Mutating a minibinder against a putative bacterial thermonuclease

Target, a putative thermonuclease from bacteria: MMFSVNIFSANMYKVLYVSDGDTVAVKKIENNKETGNLIKVRLYGIDAPELKQDYGYASKEFLMKLIRGKTVRIEGNKNDRYGRLLGTVYYSNENINEKMVATGNAWWYEKYDKKNTKLKQLQENAQKNKLGLFAKKGYITPWEFRKMKSNKK

Starting binder: DDDDDDDKNMNLEKYADKVDRILIVYDEDDGEPYYVAVLYDKNGNILAFFRVALKNKEYVKKVEEFIKRYGIKAKYEQ

Here is the predicted structure of the unmutated complex.
Amino acid sequence: MMFSVNIFSANMYKVLYVSDGDTVAVKKIENNKETGNLIKVRLYGIDAPELKQDYGYASKEFLMKLIRGKTVRIEGNKNDRYGRLLGTVYYSNENINEKMVATGNAWWYEKYDKKNTKLKQLQENAQKNKLGLFAKKGYITPWEFRKMKSNKK
Amino acid sequence: DDDDDDDKNMNLEKYADKVDRILIVYDEDDGEPYYVAVLYDKNGNILAFFRVALKNKEYVKKVEEFIKRYGIKAKYEQ
């Protein structure tokens, strides 16, 4: 029996490690093997708590449990100014970027993905149901956290 | 000077009988250099990974001694 699986292999990557709740390091998969240089991938449209911010390690651990060591599909062809591939990560037909927001493990990053009404709704639901990082009152966004840290200099 | 993000429970010896090779990937965070050690088994499966701040001389030495003690193949990348 022939499968058309090969149509999608061009965008397949092995997740080597997770840096934080919105950044992973991958290698491209070709002929079922890791090839080429390491690629840092920034999960597009979301912003996870910084590692030193409240819930930051929990967010990282959640992403690790989902995809560390797995082969994922990544959509996206643009890099940010730091050379990271801006991507949407899929595993087992799940949009991992959306799952991070839906479970309260990251924020929708409106500044960079203003028209993403799905992420907006997922965040609103996670906030309403006090999921993940939203379970604790007084939460602040990662961009607010970064601004506070920058102002101390 | 914030604390590094080293894994407090780094137990390299747990993997000694399965590890085939280690990939060391250098990077930095806010100007603080670190690497990630990625441990592979002989089939290419990832057993574990550990982040090590370069200023943490104890952990850097621990990884170096592990590699030398067991003759593990190491590759170094950016």
């Amino acid at each position: 029996m022939m499968f058309s699986v090969n149509i999608f292999s061009a965008n397949m990557y092995k997740v080597l490690y997770v840096s934080d709740g919105d950044t992973v390091a991958v290698k491209k998969i070709e002929n079922n093997k890791e090839t080429g240089n390491l690629i840092k991938v920034r999960l597009y449209g979301i912003d996870a708590p910084e590692l030193k911010q409240d819930y930051g390690y929990a967010s990282k651990e959640f992403l690790m449990k989902l995809i560390r060591g797995k082969t994922v599909r990544i959509e996206g062809n643009k890099n940010d100014r730091y050379g990271r591939l801006l991507g949407t990560v899929y595993y087992s037909n799940e949009n991992i970027n959306e799952k991070m927001v839906a479970t309260g493990n990251a924020w929708w990053y409106e500044k960079y993905d203003k028209k993403n009404t799905k992420l907006k709704q997922l965040q609103e639901n996670a906030q309403k149901n006090k999921l993940g990082l939203f379970a604790k009152k007084g939460y602040i966004t990662p961009w607010e956290f970064r601004k506070m840290k920058s102002n101390k200099k | 000077d914030d604390d590094d993000d080293d894994d407090k429970n780094m137990n390299l010896e747990k993997y000694a009988d399965k590890v085939d090779r280690i990939l060391i990937v250098y990077d930095e965070d806010d100007g603080e250099p670190y690497y990630v050690a990625v441990l592979y088994d002989k089939n290419g499966n990832i057993l574990a990974f550990f982040r090590v701040a370069l200023k943490n001389k104890e952990y850097v030495k621990k990884v170096e001694e592990f590699i030398k003690r067991y003759g593990i193949k190491a590759k170094y990348e950016q």

All structures here are models, and every outcome is a prediction computed from them, not a measurement.

Mutant 1. R51I replaces a strand 3 arginine of the binder that only grazes target Leu51. Predicted affinity falls sharply. The mutant has no reliable pose, and so faint an original contact does not explain the loss.

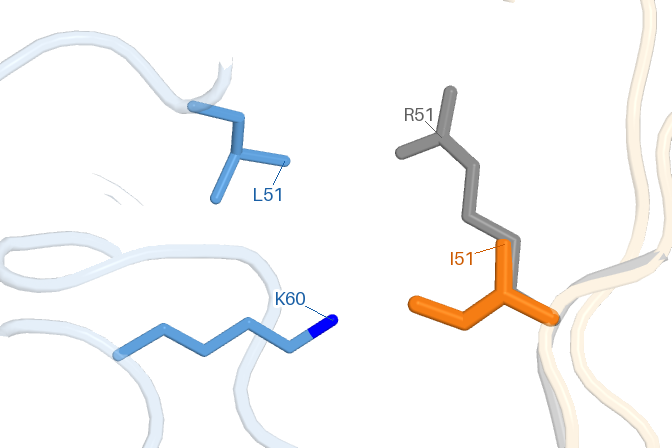
R51I laid onto the earlier pose near target Leu51 and Lys60, with the old side chain gray, the new one orange and target residues blue. Each close-up shows one of several predicted models, with close polar atoms joined by dashes; the description keeps to bonds found in a majority of the models.

Mutant 2. L23I, I46T and F49I come together. Binder Leu23 brushes target Leu16 and Lys27, Ile46 lies against target Lys14 and Leu16, and Phe49 against target Tyr17, Met64 and Arg68. The mutant is predicted to bind far worse, with no dependable placement. Threonine may weaken the nonpolar packing at 46, but the three effects cannot be separated.

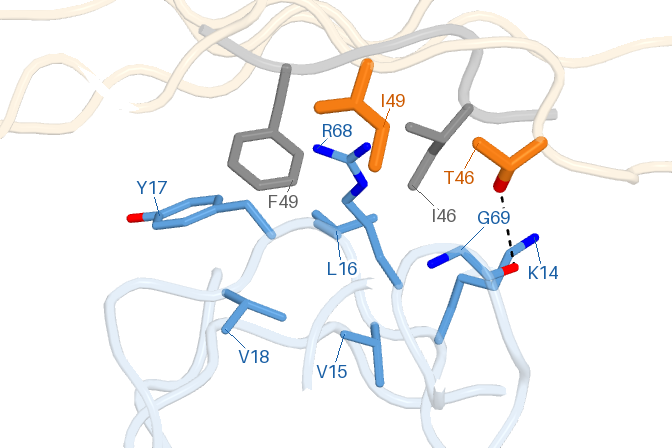
F49I and I46T, with target Lys14 through Val18, Arg68 and Gly69.

Mutant 3. A53K and L54A alter binder residues with no lasting target contact, while E77Y replaces a glutamate paired with target Lys27. Predicted affinity decreases greatly, and the pose is uncertain. Tyrosine cannot supply the charge for that salt bridge, which is one plausible cause.

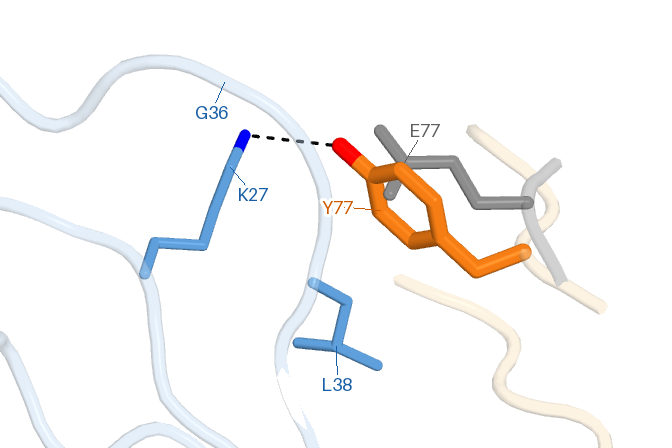
E77Y, with target Lys27, Gly36 and Leu38.

Mutant 4. E65D shortens a helix 2 glutamate that has no steady contact with the target. The replacement is predicted to be neutral. Aspartate keeps the charge and also stays clear of the interface. The starting design remains the baseline.

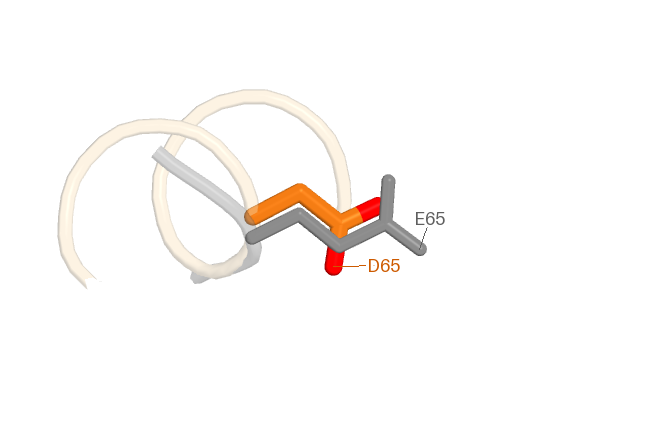
E65D, with no target residue close enough to draw.

Mutant 5. V38F replaces a strand 2 valine in light contact with target Leu16 and Tyr17. This single change is predicted to be strongly deleterious. No convincing pose emerges, which suggests that the ring is too bulky for this spot.

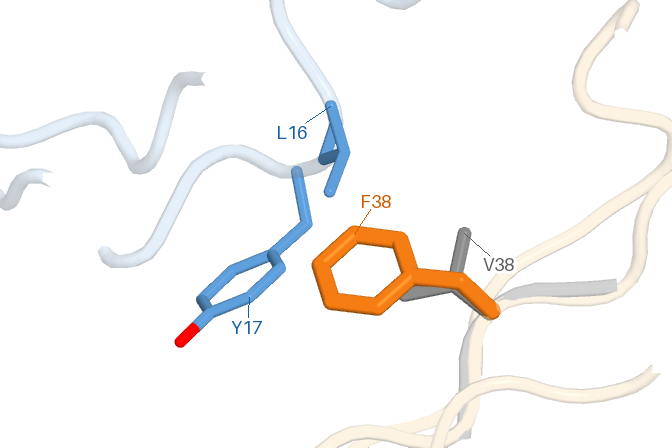
V38F laid onto the earlier pose, with target Leu16 and Tyr17.

Mutant 6. The replacements are D3E, F49M and E77N. Binder Asp3 makes a backbone hydrogen bond to target Lys52, Phe49 rests on target Tyr17, Met64 and Arg68, and Glu77 pairs with target Lys27. Predicted affinity falls steeply, leaving no trustworthy pose. The charge at 77 is again gone, though either other change could contribute.

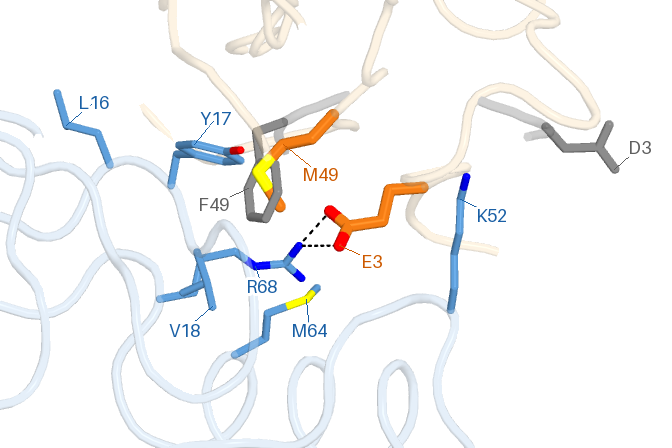
F49M and D3E, with target Leu16 through Val18, Lys52, Met64 and Arg68.

Mutant 7. L23G, F49M and Q78T change the leucine near target Leu16 and Lys27, the phenylalanine on target Tyr17, Met64 and Arg68, and a terminal glutamine without steady contacts. The mutant is predicted to bind much more weakly and cannot be placed with confidence. Glycine may destabilize strand 1, and F49M, shared with mutant 6, is also suspect.

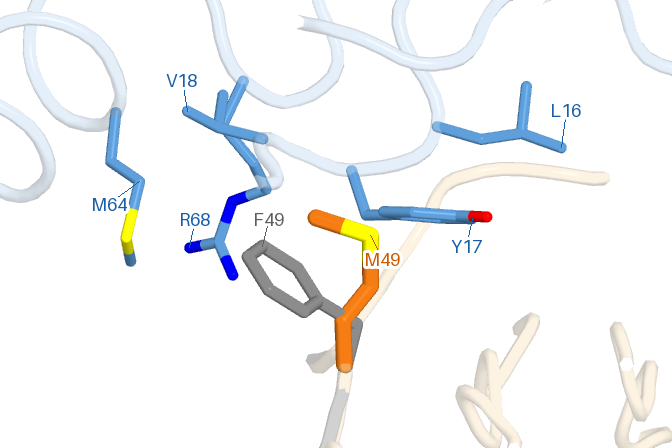
F49M laid onto the earlier pose, with target Leu16 through Val18, Met64 and Arg68.

Mutant 8. D2G, D29H and L54M replace three binder residues that have no stable target contact. Predicted affinity rises, and this mutant becomes the baseline. Gly2 and Met54 still make no lasting contact, while His29 just reaches target Asp20 and Glu50. Binder Asp27 now packs against and hydrogen-bonds to target Tyr17, although Asp30 comes near the like charge of target Glu50. Removing a carboxylate near two acidic target residues may help, but D29H is not tested alone.

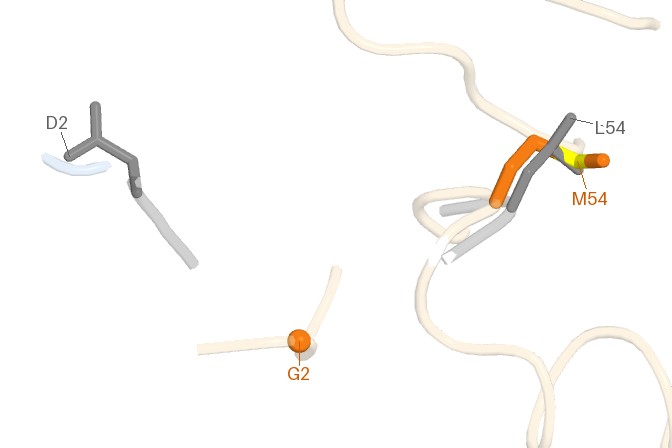
D2G and L54M, with the old binder laid onto the new pose and no target residue close enough to draw.

Mutant 9. Next come D3F, V36Y and R51Q. In this baseline, binder Asp3 grazes target Tyr57 and Val36 lies on target Tyr17. Arg51 rests against target Tyr17 and Ser19, close to the like charge of target Lys60. The mutant is predicted to bind worse. Phe3 still only grazes Tyr57, Tyr36 keeps the packing and hydrogen-bonds to Ser19, and Gln51 bonds to Lys60 and the Ser19 backbone. Neither position 51 nor binder Asp27 now packs on Tyr17, a loss that may outweigh the added hydrogen bonds.

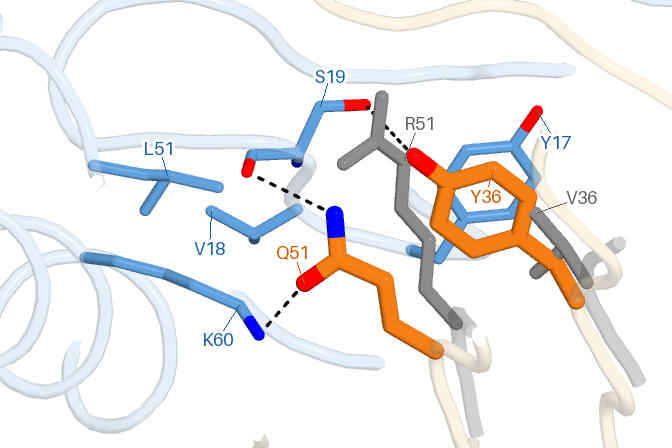
R51Q and V36Y, with target Tyr17, Val18, Ser19, Leu51 and Lys60.

Mutant 10. K8R and Y34R replace binder residues without steady contacts, and F49S replaces the ring lying on target Tyr17, Val18, Met64 and Arg68. Predicted affinity increases, and all three are carried into the new baseline. Ser49 hydrogen-bonds to the backbone of target Leu16, Arg8 brushes target Tyr57, and Arg34 sits near the like charge of target Lys40. Binder Val38 gains packing on Leu16, and Asp6 bonds to Tyr17, which binder Val25 and Asp27 leave. A small polar residue at 49 may let the binder settle better against the target strand, though the credit belongs to the set.

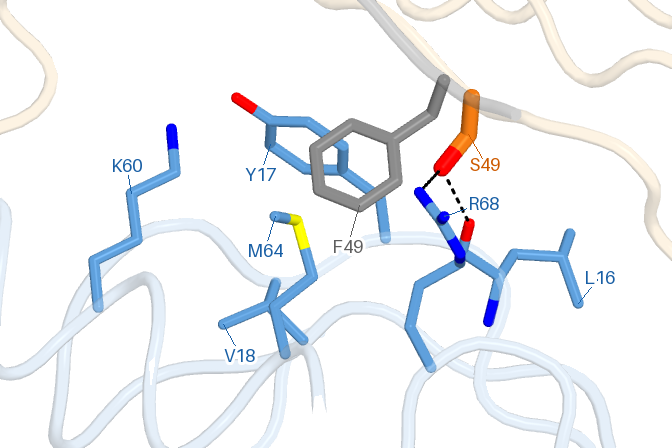
F49S, with target Leu16 through Val18, Lys60, Met64 and Arg68.

Mutant 11. D3P, R8E and R51F change an aspartate with no steady contact, the arginine brushing target Tyr57 and the arginine lying on target Tyr17. Predicted affinity is about unchanged, so the baseline stays. The pose shifts: Pro3 meets target Tyr57, Lys60 and Glu61, Phe51 covers target Tyr17 and Val18, and Glu8 has no lasting partner. Binder Asp5 takes over Asp6's salt bridge to Lys60, Asp6 loses its bond to Tyr17, and Asp4 makes a backbone hydrogen bond to Glu61 despite their like charges. Gains and losses appear to cancel.

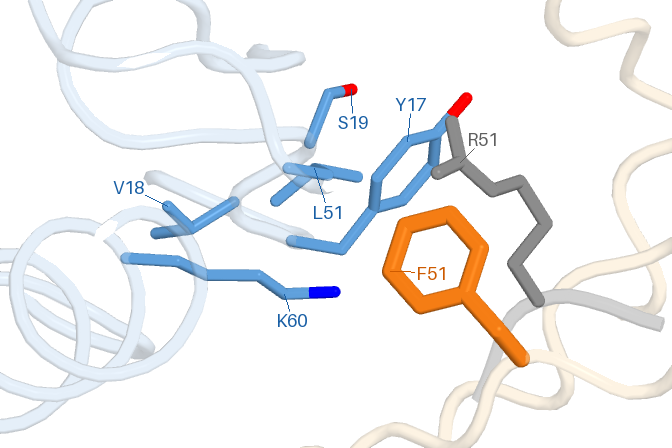
R51F, with target Tyr17, Val18, Ser19, Leu51 and Lys60.

Mutant 12. D27W, R51L and E77Y are combined. Binder Asp27 and Glu77 form salt bridges with target Lys40 and Lys27 respectively, and Arg51 lies on target Tyr17. The set is predicted to be severely deleterious, with no reliable pose. Trading two charge pairs for bulky rings is a likely reason, so little can be concluded about leucine at 51.

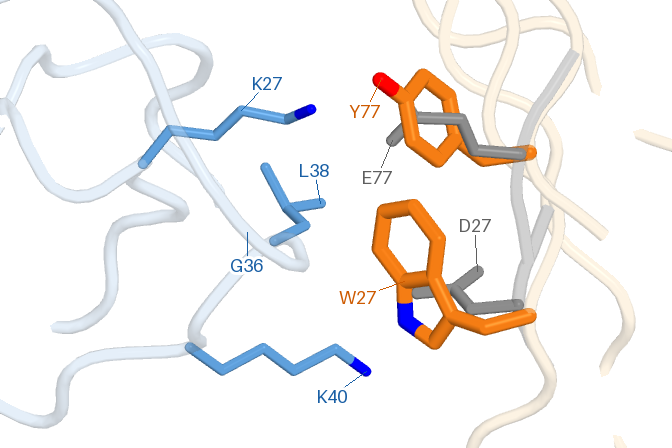
D27W and E77Y laid onto the earlier pose, with target Lys27, Gly36, Leu38 and Lys40.

Mutant 13. The changes are D4E, I46P and E77D. Binder Asp4 has no steady contact, Ile46 nestles against target Lys14, Leu16 and Gly69, and Glu77 pairs with target Lys27. Predicted affinity falls a long way, and the placement is uncertain. Proline may distort the loop, or the shorter aspartate may fail to reach Lys27.

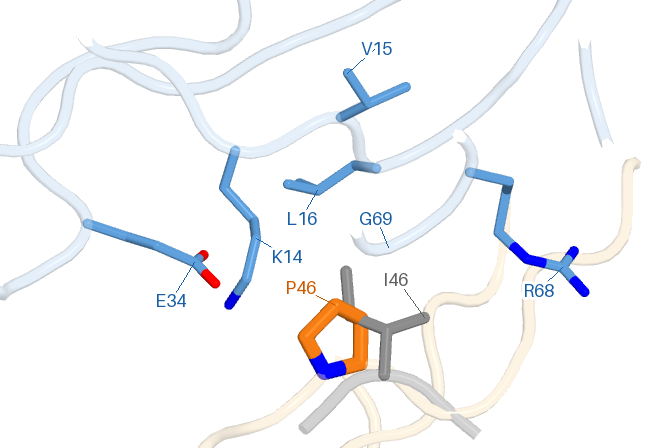
I46P laid onto the earlier pose, with target Lys14 through Leu16, Glu34, Arg68 and Gly69.

Mutant 14. S49H replaces only the serine bonded to the backbone of target Leu16. The mutant is predicted to bind more weakly. His49 lies on target Tyr17, Met64 and Arg68 and hydrogen-bonds to Arg68 and the target Val18 backbone. However, the Leu16 bond disappears, as do binder Asp6's links to target Tyr17 and Lys60. Despite its extra contacts, the larger side chain seems to disturb the fit that serine allows.

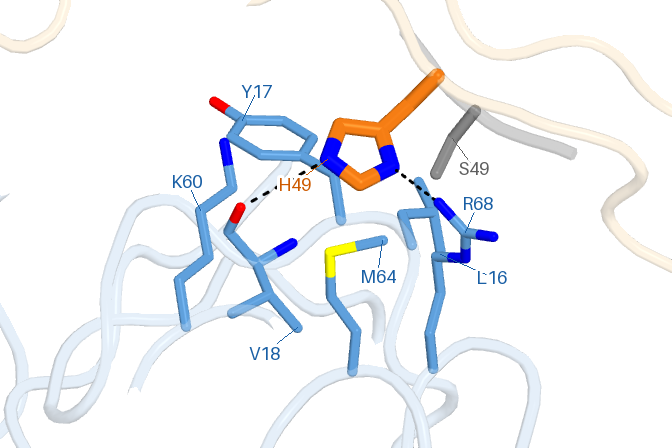
S49H, with target Leu16 through Val18, Lys60, Met64 and Arg68.

Mutant 15. D5T, R8K and S49F replace the aspartate lying on target Tyr57, the arginine grazing it and the serine bonded to target Leu16. Predicted affinity decreases markedly. In a shifted pose, Phe49 returns to target Tyr17, Met64 and Arg68, while Thr5 and Lys8 have no steady contact. Binder Asp6 again loses target Tyr17 and Lys60. This fits a preference for a small residue at 49, though the loop changes may also matter.

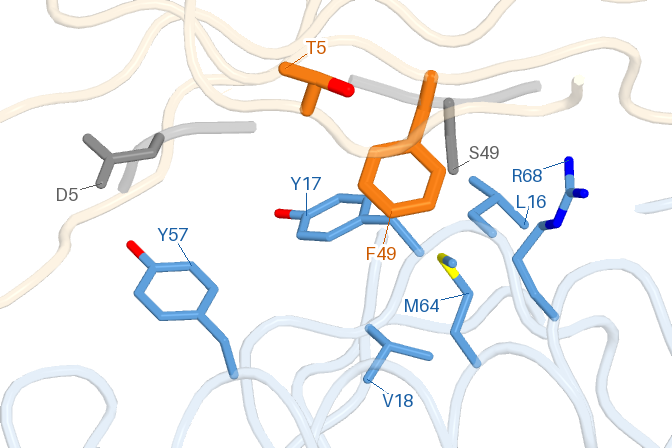
S49F and D5T, with target Leu16 through Val18, Tyr57, Met64 and Arg68.

Mutant 16. R51I is made alone on the mutant 10 baseline, where binder Arg51 lies on target Tyr17. The mutant is predicted to bind more tightly and becomes the baseline. Ile51 keeps that packing as the pose shifts. Binder Val25 and Asp27 regain Tyr17, and Glu28 makes a backbone hydrogen bond to target Lys40, while Asp6 loses target Tyr17 and Lys60 and Val25 leaves target Leu38. A compact nonpolar side chain plausibly suits the tyrosine ring here. The same replacement is predicted to be very harmful in mutant 1, so its benefit apparently depends on the intervening changes.

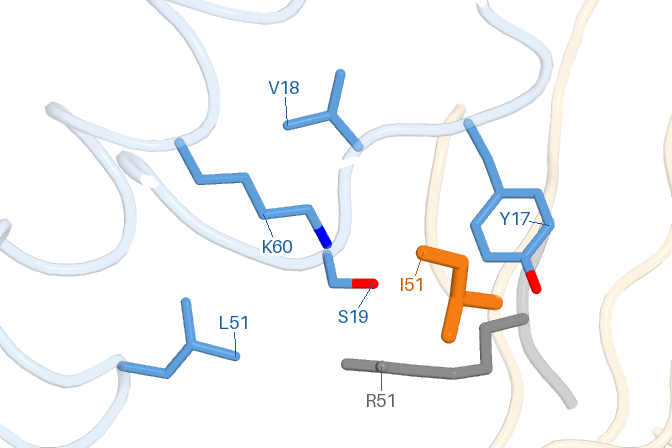
R51I, with target Tyr17, Val18, Ser19, Leu51 and Lys60.

Mutant 16 is the best design overall and is predicted to bind far better than the start, with a confidently modelled interface. It carries D2G, K8R, D29H, Y34R, F49S, R51I and L54M.

Final binder: DGDDDDDRNMNLEKYADKVDRILIVYDEHDGEPRYVAVLYDKNGNILASFIVAMKNKEYVKKVEEFIKRYGIKAKYEQ

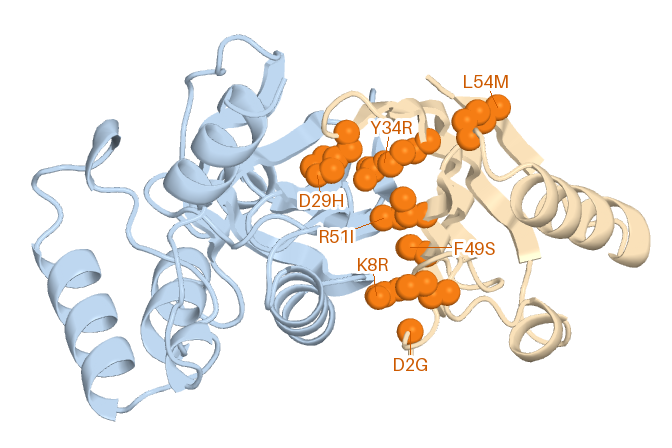
The whole final complex, with the target pale blue, the binder pale orange and side chains that differ from the start as orange spheres.

The predictions favor a binder built around target Leu16 and Tyr17. Compact nonpolar side chains cover them: binder Val25, Val36 and Ile51 on Tyr17, and Val38 and Ile46 on Leu16. Position 49 does best with a small serine that bonds to the Leu16 backbone, and Ile51 is favored only in the later background that includes it.

Polar contacts surround this core. Binder Glu77 pairs with target Lys27, Asp27 bonds to target Tyr17 beside target Lys40, and His29 bonds to target Asp20. Binder Arg34 bonds to target Ser19 and Tyr40 to target Glu34, while Asp5 and Arg8 pair with target Arg68 and Glu61. None of these is tested in isolation.

The predictions argue against a bulky ring at binder position 38 and, once serine is in place, a ring at 49. Replacing Ile46 or Glu77 also looks risky, although that evidence comes only from combined changes. Added contacts alone are a poor guide to predicted affinity, and a replacement needs judging in the background that will carry it.